# Recognizing FlhA with a nanobody

This site on FlhA, a flagellar biosynthesis protein from Gammaproteobacteria, poses a mixed chemical problem. A strand offers backbone hydrogen bonds beside nonpolar side chains, an adjoining loop carries charges, and nearby helices present both polar and hydrocarbon surfaces. A binder must fit these shapes together while compensating the polar groups it removes from water.

All structures and binding outcomes here are computed, with no measured affinity behind them.

FlhA target sequence: MPVITLIPELEQILHQTMQASGGESAGIEPGLAERLQTSLSQATQEQELKGEPAVLLTSGVLRSTLAKFVKNTIPSLRVLSYQEIPDEKQIRIVQAVGN

Starting nanobody: QVQLVESGGGLVQAGGSLRLSCAASRSDISGLSVGWYRQAPGKQRELVADILKSGATLYADSVKGRFTIARDNAKNTAYLQMNSLKPEDTAVYYCNAIDKERGSYQLWGQGTQVTVSS

Backbone model:
Amino acid sequence: MPVITLIPELEQILHQTMQASGGESAGIEPGLAERLQTSLSQATQEQELKGEPAVLLTSGVLRSTLAKFVKNTIPSLRVLSYQEIPDEKQIRIVQAVGN
Amino acid sequence: QVQLVESGGGLVQAGGSLRLSCAASRSDISGLSVGWYRQAPGKQRELVADILKSGATLYADSVKGRFTIARDNAKNTAYLQMNSLKPEDTAVYYCNAIDKERGSYQLWGQGTQVTVSS
């Protein structure tokens, strides 16, 4: 299964943001939100051009917030948490976003 | 002080194998995901492989089929078996342990050099 991930540093920043905002995606700093949307849109488009699914794999605490964040702007991007991956499954990382 | 220690790096000829180890001495990593990253000079750090606490594994396309990640929770250690090495695999390899549920409690190693000569 091909997946897009976030680099650990970005996940940590987003986790801190979610604690401060109570889980609201509107709490993401606007510049970061713009870069994140651009990066996720580009990664999603790359997967579509290959004829492969676009899946963002993220931490459990970020899953619902990031799903809401992309729902209207990147509707073809599916968001899953690491906990939703079956035990012993082998996953292929196609891109790590956060630079 | 140092929370994770990488070992097993070195110089190897193309087509060869190395096994990297990532050991924790002061923190229990059995509840964490352990990942291997690499960074070549002048390039950004890239994720190579990751093993979740559940045993699920993630691999970069560039190493899939050549590298195998495993963990031994009783020894508080993770391993990266690297086969069919190429000069492009030359980099400093770092291990990282993180709580994927929370996105926090990150532990980093200081890195081990892998050099693959042609």

Numbering is sequential along each chain and follows no antibody scheme. Residues belong to the nanobody unless assigned to FlhA or the target.

In the starting model, which serves as the first lead, the CDR2 residues T57 and Y59 pair with the backbone of target K89, I91 and I93. CDR3 meets the target helices around H15, G60 and Y82. The framework adds packing against target P8 and a salt bridge from D61 to target R92.

## L52K and R102M

L52 in CDR2 rests against target Y82, while the backbone of R102 in CDR3 hydrogen-bonds to target H15. Replacing them with lysine and methionine is predicted to weaken binding greatly. No reliable pose emerges. Placing a charge at a nonpolar contact may be costly, but the two mutations cannot be separated.

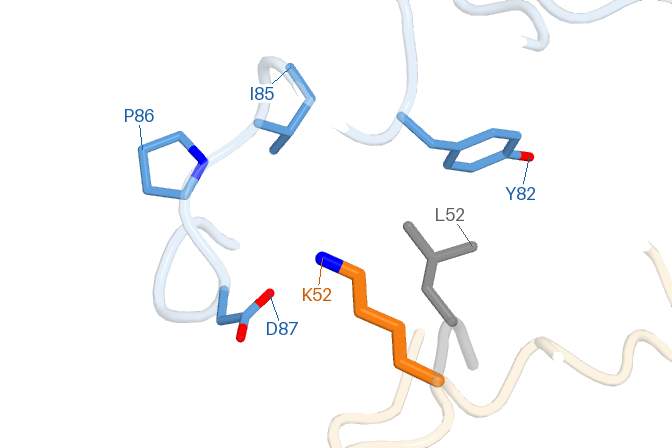
L52K near target Y82, I85, P86 and D87, with the old side chain gray, the new one orange and target residues blue. These views use one predicted model apiece and draw its polar contacts as dashes; the text follows the consensus of the predictions, so the two can differ.

## G103N

G103 in CDR3 only grazes target Q12 and H15. With asparagine here, the modelled interface improves, and this candidate becomes the current lead. N103 hydrogen-bonds to the backbone of target E11 and both packs against and hydrogen-bonds to target H15, which loses its bond to R102. The side chain probably fills space that glycine leaves empty.

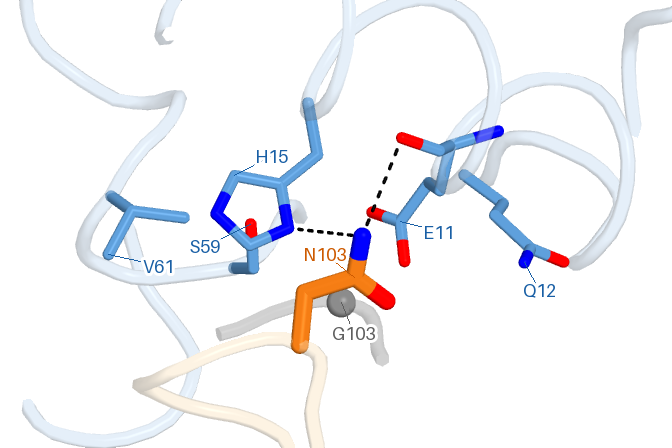
G103N among target E11, Q12, H15, S59 and V61.

## T57Y and E101S

Both original residues pair backbone to backbone with FlhA: T57 with its K89 and I91, and E101 with its G60 and V61. E101 also lies against target Q83. The double mutant severely underperforms in silico and cannot be placed with confidence. Either side chain could disturb the neighboring backbone pairing, but the cause is unresolved.

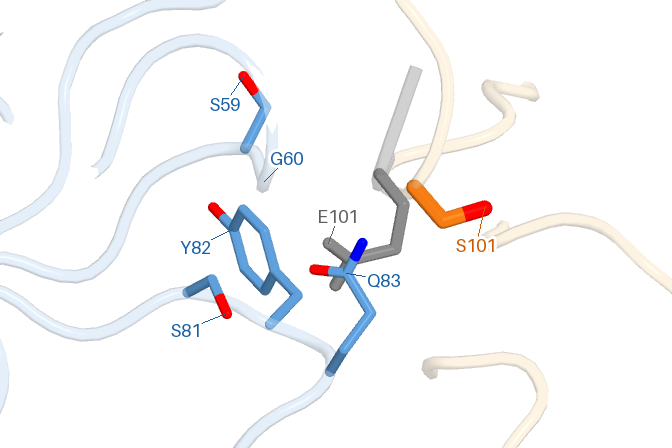
E101S beside target S59, G60, S81, Y82 and Q83.

## A56I and T57K

A56 lightly brushes the target loop between I85 and K89, next to the paired backbone of T57. Introducing isoleucine and lysine is expected to reduce affinity sharply. The model finds no dependable binding mode. Crowding at position 56 or repulsion between K57 and target K89 is plausible, though neither is isolated.

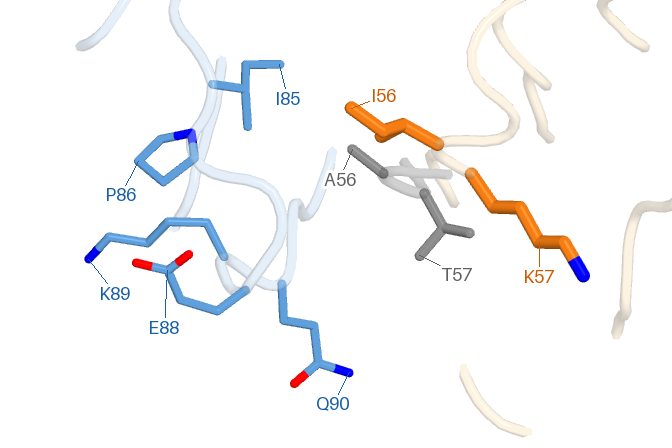
A56I and T57K near target I85, P86, E88, K89 and Q90.

## S54R and S104E

S54 in CDR2 makes marginal contact with target D87 and E88, and S104 in CDR3 has no steady partner. Together, the mutations are predicted to strengthen binding, and both join G103N in the current lead.

R54 forms a salt bridge with target D87, packs against it, and hydrogen-bonds to the backbone of target Q83 and I85. E104 merely skims target H15. Arginine's reach and multiple donors appear well suited to this acidic loop, although the gain belongs to the pair.

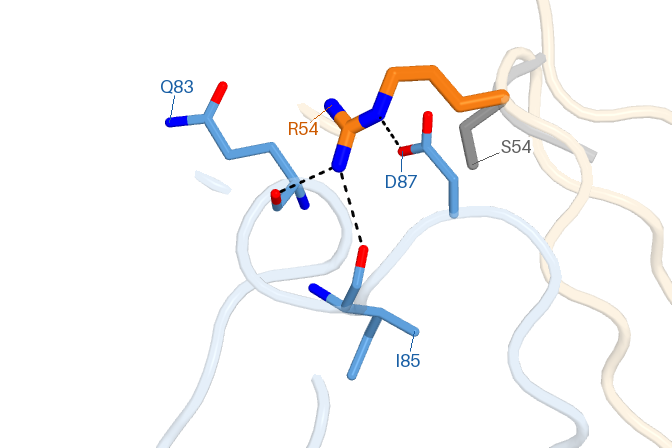
S54R with target Q83, I85 and D87.

## E101N and N103K

In the current lead, E101 supplements its backbone pairing with hydrogen bonds to the main chain of target G60, Y82 and Q83. N103 bonds to target E11 and H15. When both are mutated, the modelled interface deteriorates markedly.

N101 keeps the pairing but loses the additional bonds, while K103 gains a salt bridge to target E11. The new ion pair may not repay the loss of glutamate's network, though either mutation could be responsible.

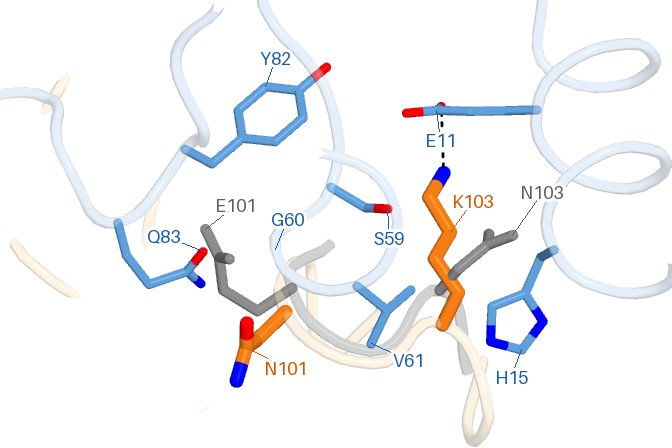
E101N and N103K with target E11, H15, G60, Y82 and Q83.

## T57L

T57 holds target K89 and I91 through its backbone. Leucine leaves predicted binding about the same, so the current lead keeps threonine. The pairing persists, and added packing against target Q90 brings no evident benefit, probably because the main chain does the work here.

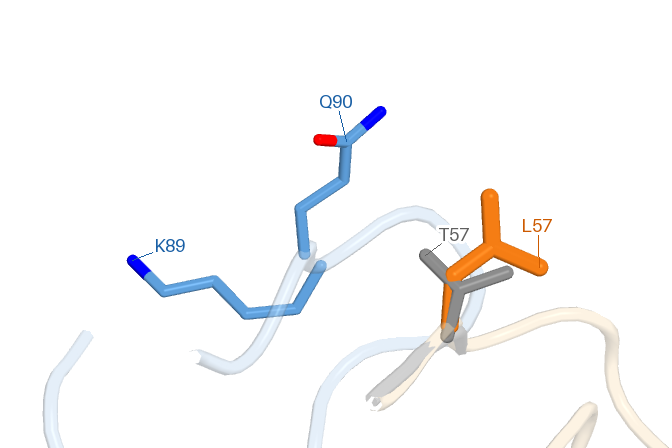
T57L beside target K89 and Q90.

## K100S

K100 in CDR3 lies against target Y82. Shortening it to serine is expected to reduce affinity greatly. The candidate has no trustworthy pose, which suggests that lysine's long side chain provides important cover for the aromatic residue.

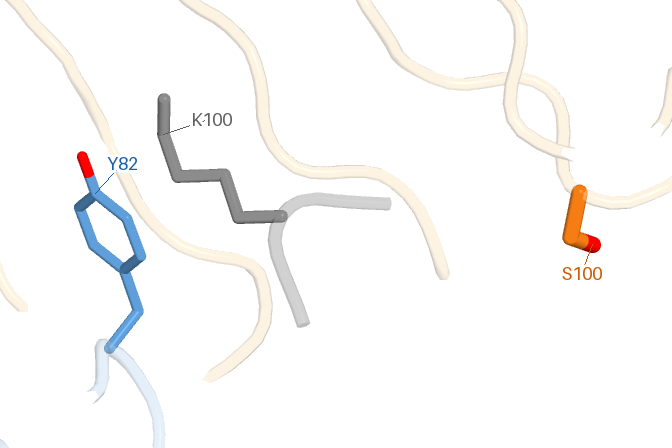
K100S near target Y82, with the variant superimposed on the earlier pose.

## A56G

A56 now packs against target K89. The glycine candidate underperforms in silico. G56 retains only faint contact with target E88 and K89, and a new contact between L52 and target I85 does not compensate. Removing the methyl group probably costs packing and loosens the backbone.

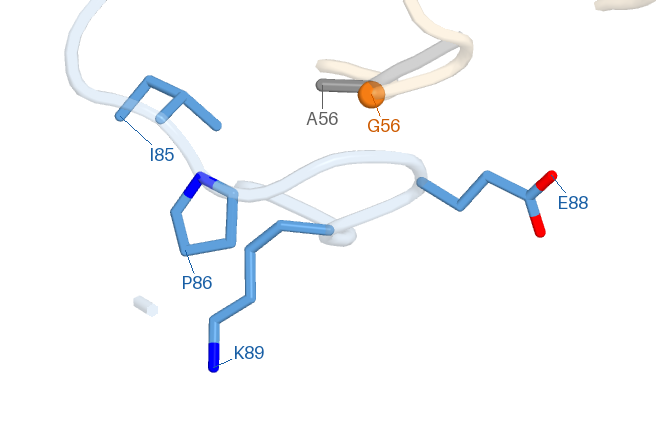
A56G near target I85, P86, E88 and K89.

## N103P

N103 hydrogen-bonds to target H15 and the backbone of target E11. Proline in its place is predicted to weaken binding. It contacts target E11, H15 and S59 without those bonds, and E101 loses its pairing with target G60 and V61. The constrained ring likely distorts CDR3.

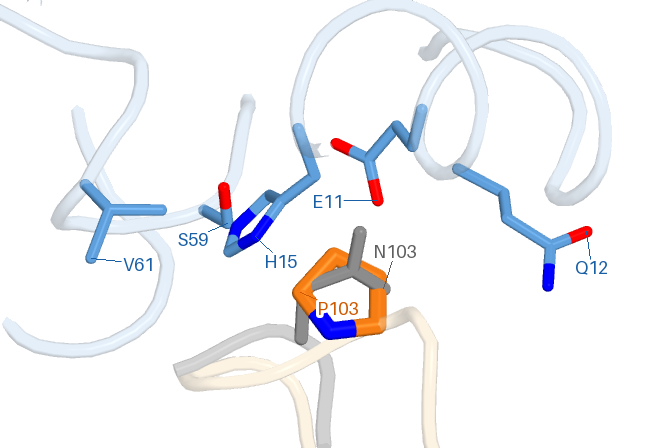
N103P among target E11, Q12, H15, S59 and V61.

## T57V

Valine replaces the hydroxyl of T57, the backbone partner of target K89 and I91, with a methyl group. The computed result is essentially unchanged, and the mutation is not retained. V57 preserves the pairing and touches target Q90, suggesting that the hydroxyl is dispensable.

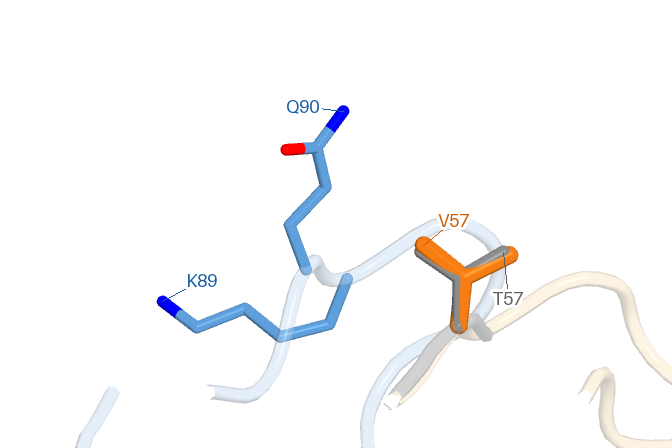
T57V beside target K89 and Q90.

## L52S

L52 supplies a hydrocarbon surface to target Y82. With serine, the modelled interface deteriorates severely. The nanobody adopts a different pose in which S52 scarcely reaches target D87 and Q90. Leucine's packing therefore seems to help orient the whole binder.

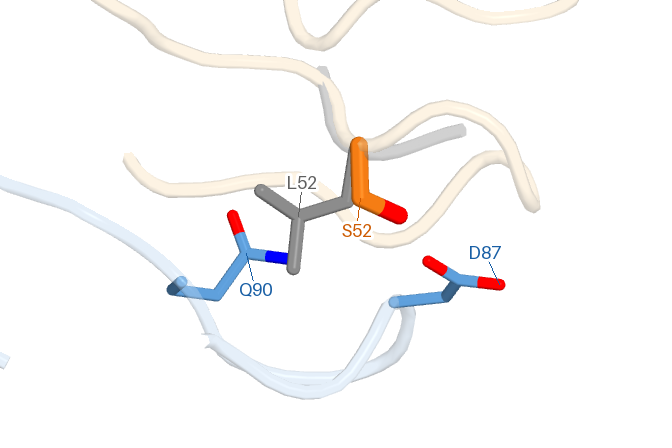
L52S near target D87 and Q90, with the old binder superimposed on the new pose.

## T57I

Isoleucine keeps the branching of T57 and adds bulk beside its partners, target K89 and I91. Expected affinity holds roughly level, and the current lead stands. The pairing again survives. Elsewhere, E101 gains a hydrogen bond to target S81 and N103 loses one to target E11, changes that may offset each other.

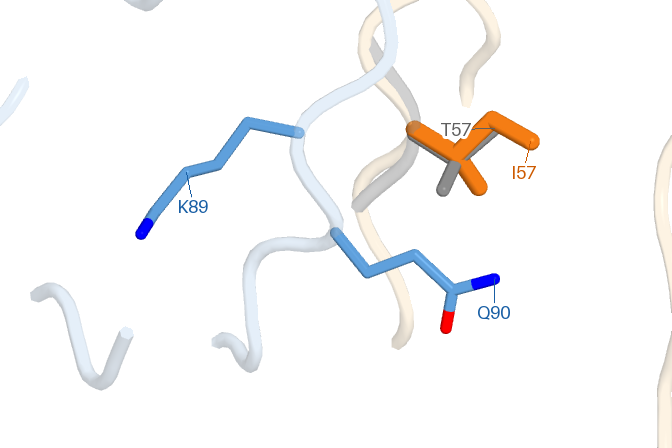
T57I beside target K89 and Q90.

## L58W

L58 in CDR2 nestles against I91 and I93 on the target strand. Tryptophan is predicted to weaken binding drastically. No convincing complex forms in the model, possibly because the indole is too large to fit while the neighboring backbones stay paired.

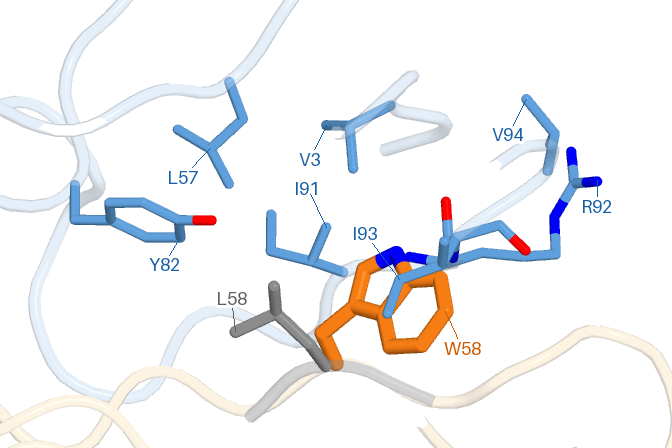
L58W superimposed on the earlier pose, near target L57, Y82, I91 and I93.

## L52T and N103V

L52 contacts target Y82, and N103 bonds to target E11 and H15. This candidate underperforms in silico by a wide margin. T52 hardly reaches the tyrosine, V103 packs against target Q12 and H15 without hydrogen bonds, and E101 loses its backbone pairing with target G60. The L52S result makes position 52 a suspect, but valine's share is unknown.

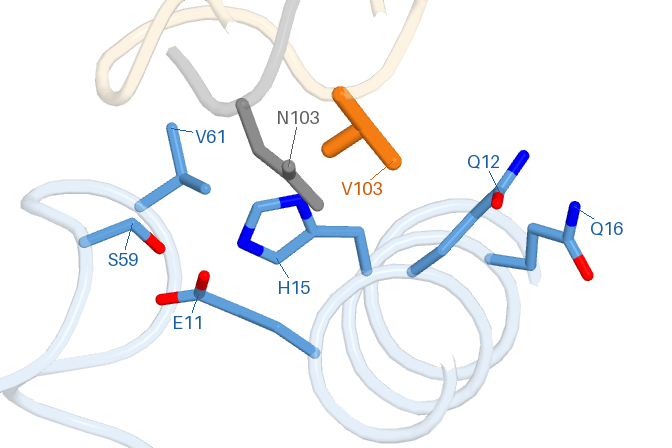
N103V among target E11, Q12, H15, Q16, S59 and V61.

## A56V

The methyl group of A56 sits against target K89. Enlarging the residue to valine is expected to reduce affinity. V56 contacts target D87 instead, R54 loses its packing there, and T57 no longer pairs with target K89 and I91. The branched side chain apparently pushes this segment out of alignment.

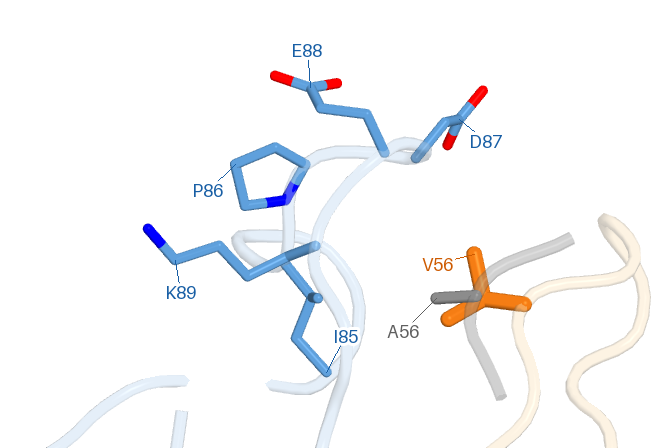
A56V along target I85, P86, D87, E88 and K89.

## L52F

Phenylalanine puts an aromatic ring where L52 meets target Y82. The modelled interface deteriorates sharply. F52 nevertheless keeps that contact and adds target I85 and I91, so the contacts alone do not explain the result. The ring may fit only with strain.

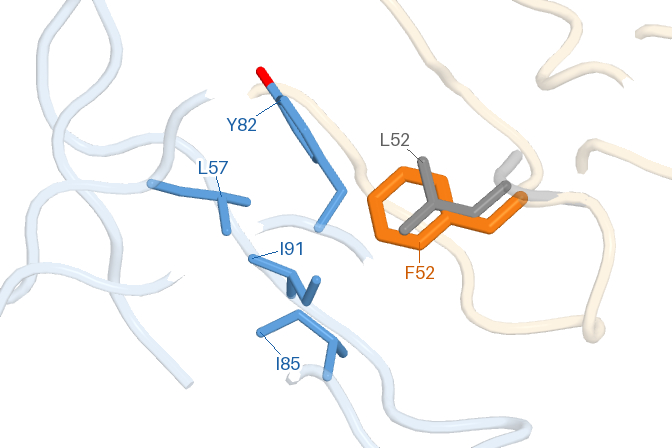
L52F among target L57, Y82, I85 and I91.

## L58F

Here phenylalanine replaces the leucine resting on target I91 and I93. The mutation is predicted to weaken binding greatly. The pose shifts, leaving F58 without a stable target contact. Together with L58W, this suggests that the surface accommodates a compact aliphatic group better than a rigid ring.

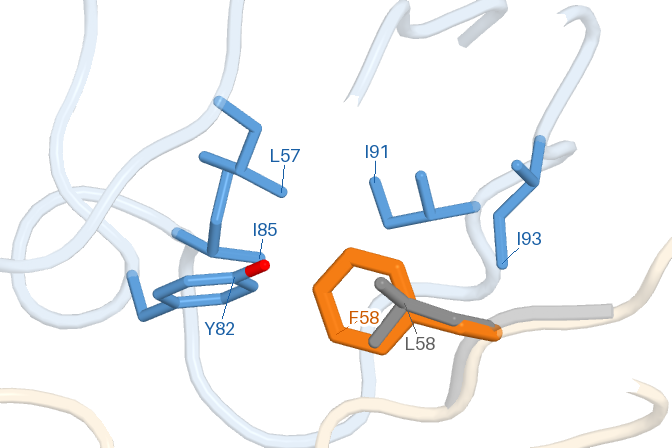
L58F near target L57, Y82, I85, I91 and I93.

## N103L

N103 packs against target H15 and hydrogen-bonds to it and to the backbone of target E11. Leucine is expected to enhance affinity, and this candidate becomes the current lead.

L103 gives up the hydrogen bonds but packs against target E11, H15, S59, V61 and L62. Burying hydrocarbon in this partly nonpolar recess probably yields more than asparagine's bonds, which must first replace bonds to water.

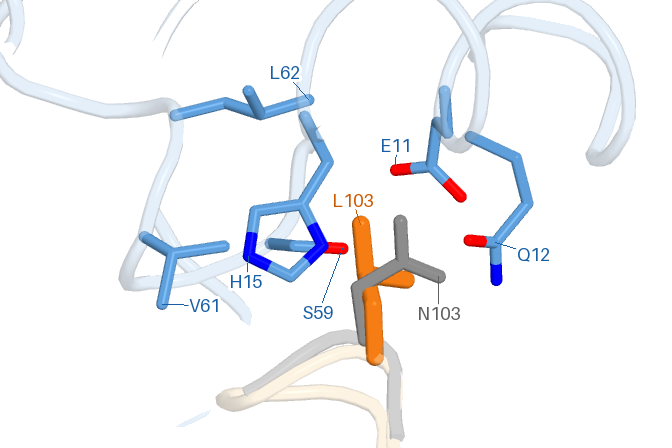
N103L among target E11, Q12, H15, S59, V61 and L62.

## S54R, G103L and S104E together

The best design overall carries these three mutations and far outperforms the starting nanobody in silico, with a confidently predicted interface.

Final sequence: QVQLVESGGGLVQAGGSLRLSCAASRSDISGLSVGWYRQAPGKQRELVADILKRGATLYADSVKGRFTIARDNAKNTAYLQMNSLKPEDTAVYYCNAIDKERLEYQLWGQGTQVTVSS

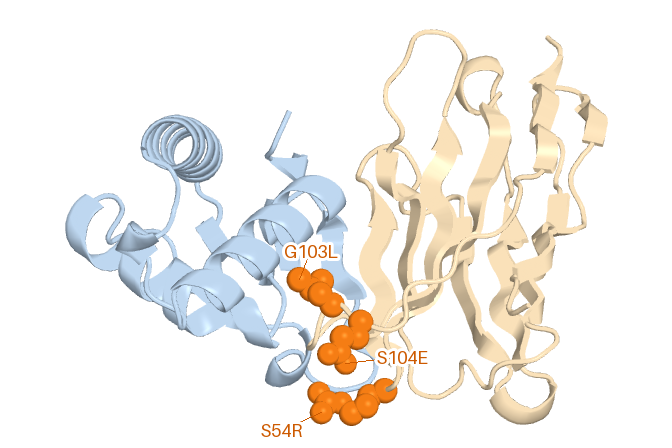
The final complex, with FlhA pale blue, the nanobody pale orange and the side chains that differ from the start as orange spheres.

## What FlhA asks of a binder

The predictions favor two backbone anchors: positions 57 and 59 along target K89, I91 and I93, and position 101 against target G60 and V61. Position 57 accepts threonine, valine, leucine or isoleucine about equally. Glutamate is the prudent choice at 101, although its replacements appear only in double mutants.

Around these anchors, the models prefer closely fitted side chains: leucine at 52 and lysine at 100 against target Y82, leucine at 58 against target I91 and I93, and alanine at 56. At 103, asparagine improves on glycine, and leucine does better still. Arginine at 54 complements target D87, with its predicted benefit seen only alongside S104E.

The predictions disfavor aromatic rings at 52 or 58, serine at 52 or 100, glycine or valine at 56, and proline at 103. Added contact appears most useful where it fills available space and leaves the backbone pairing intact.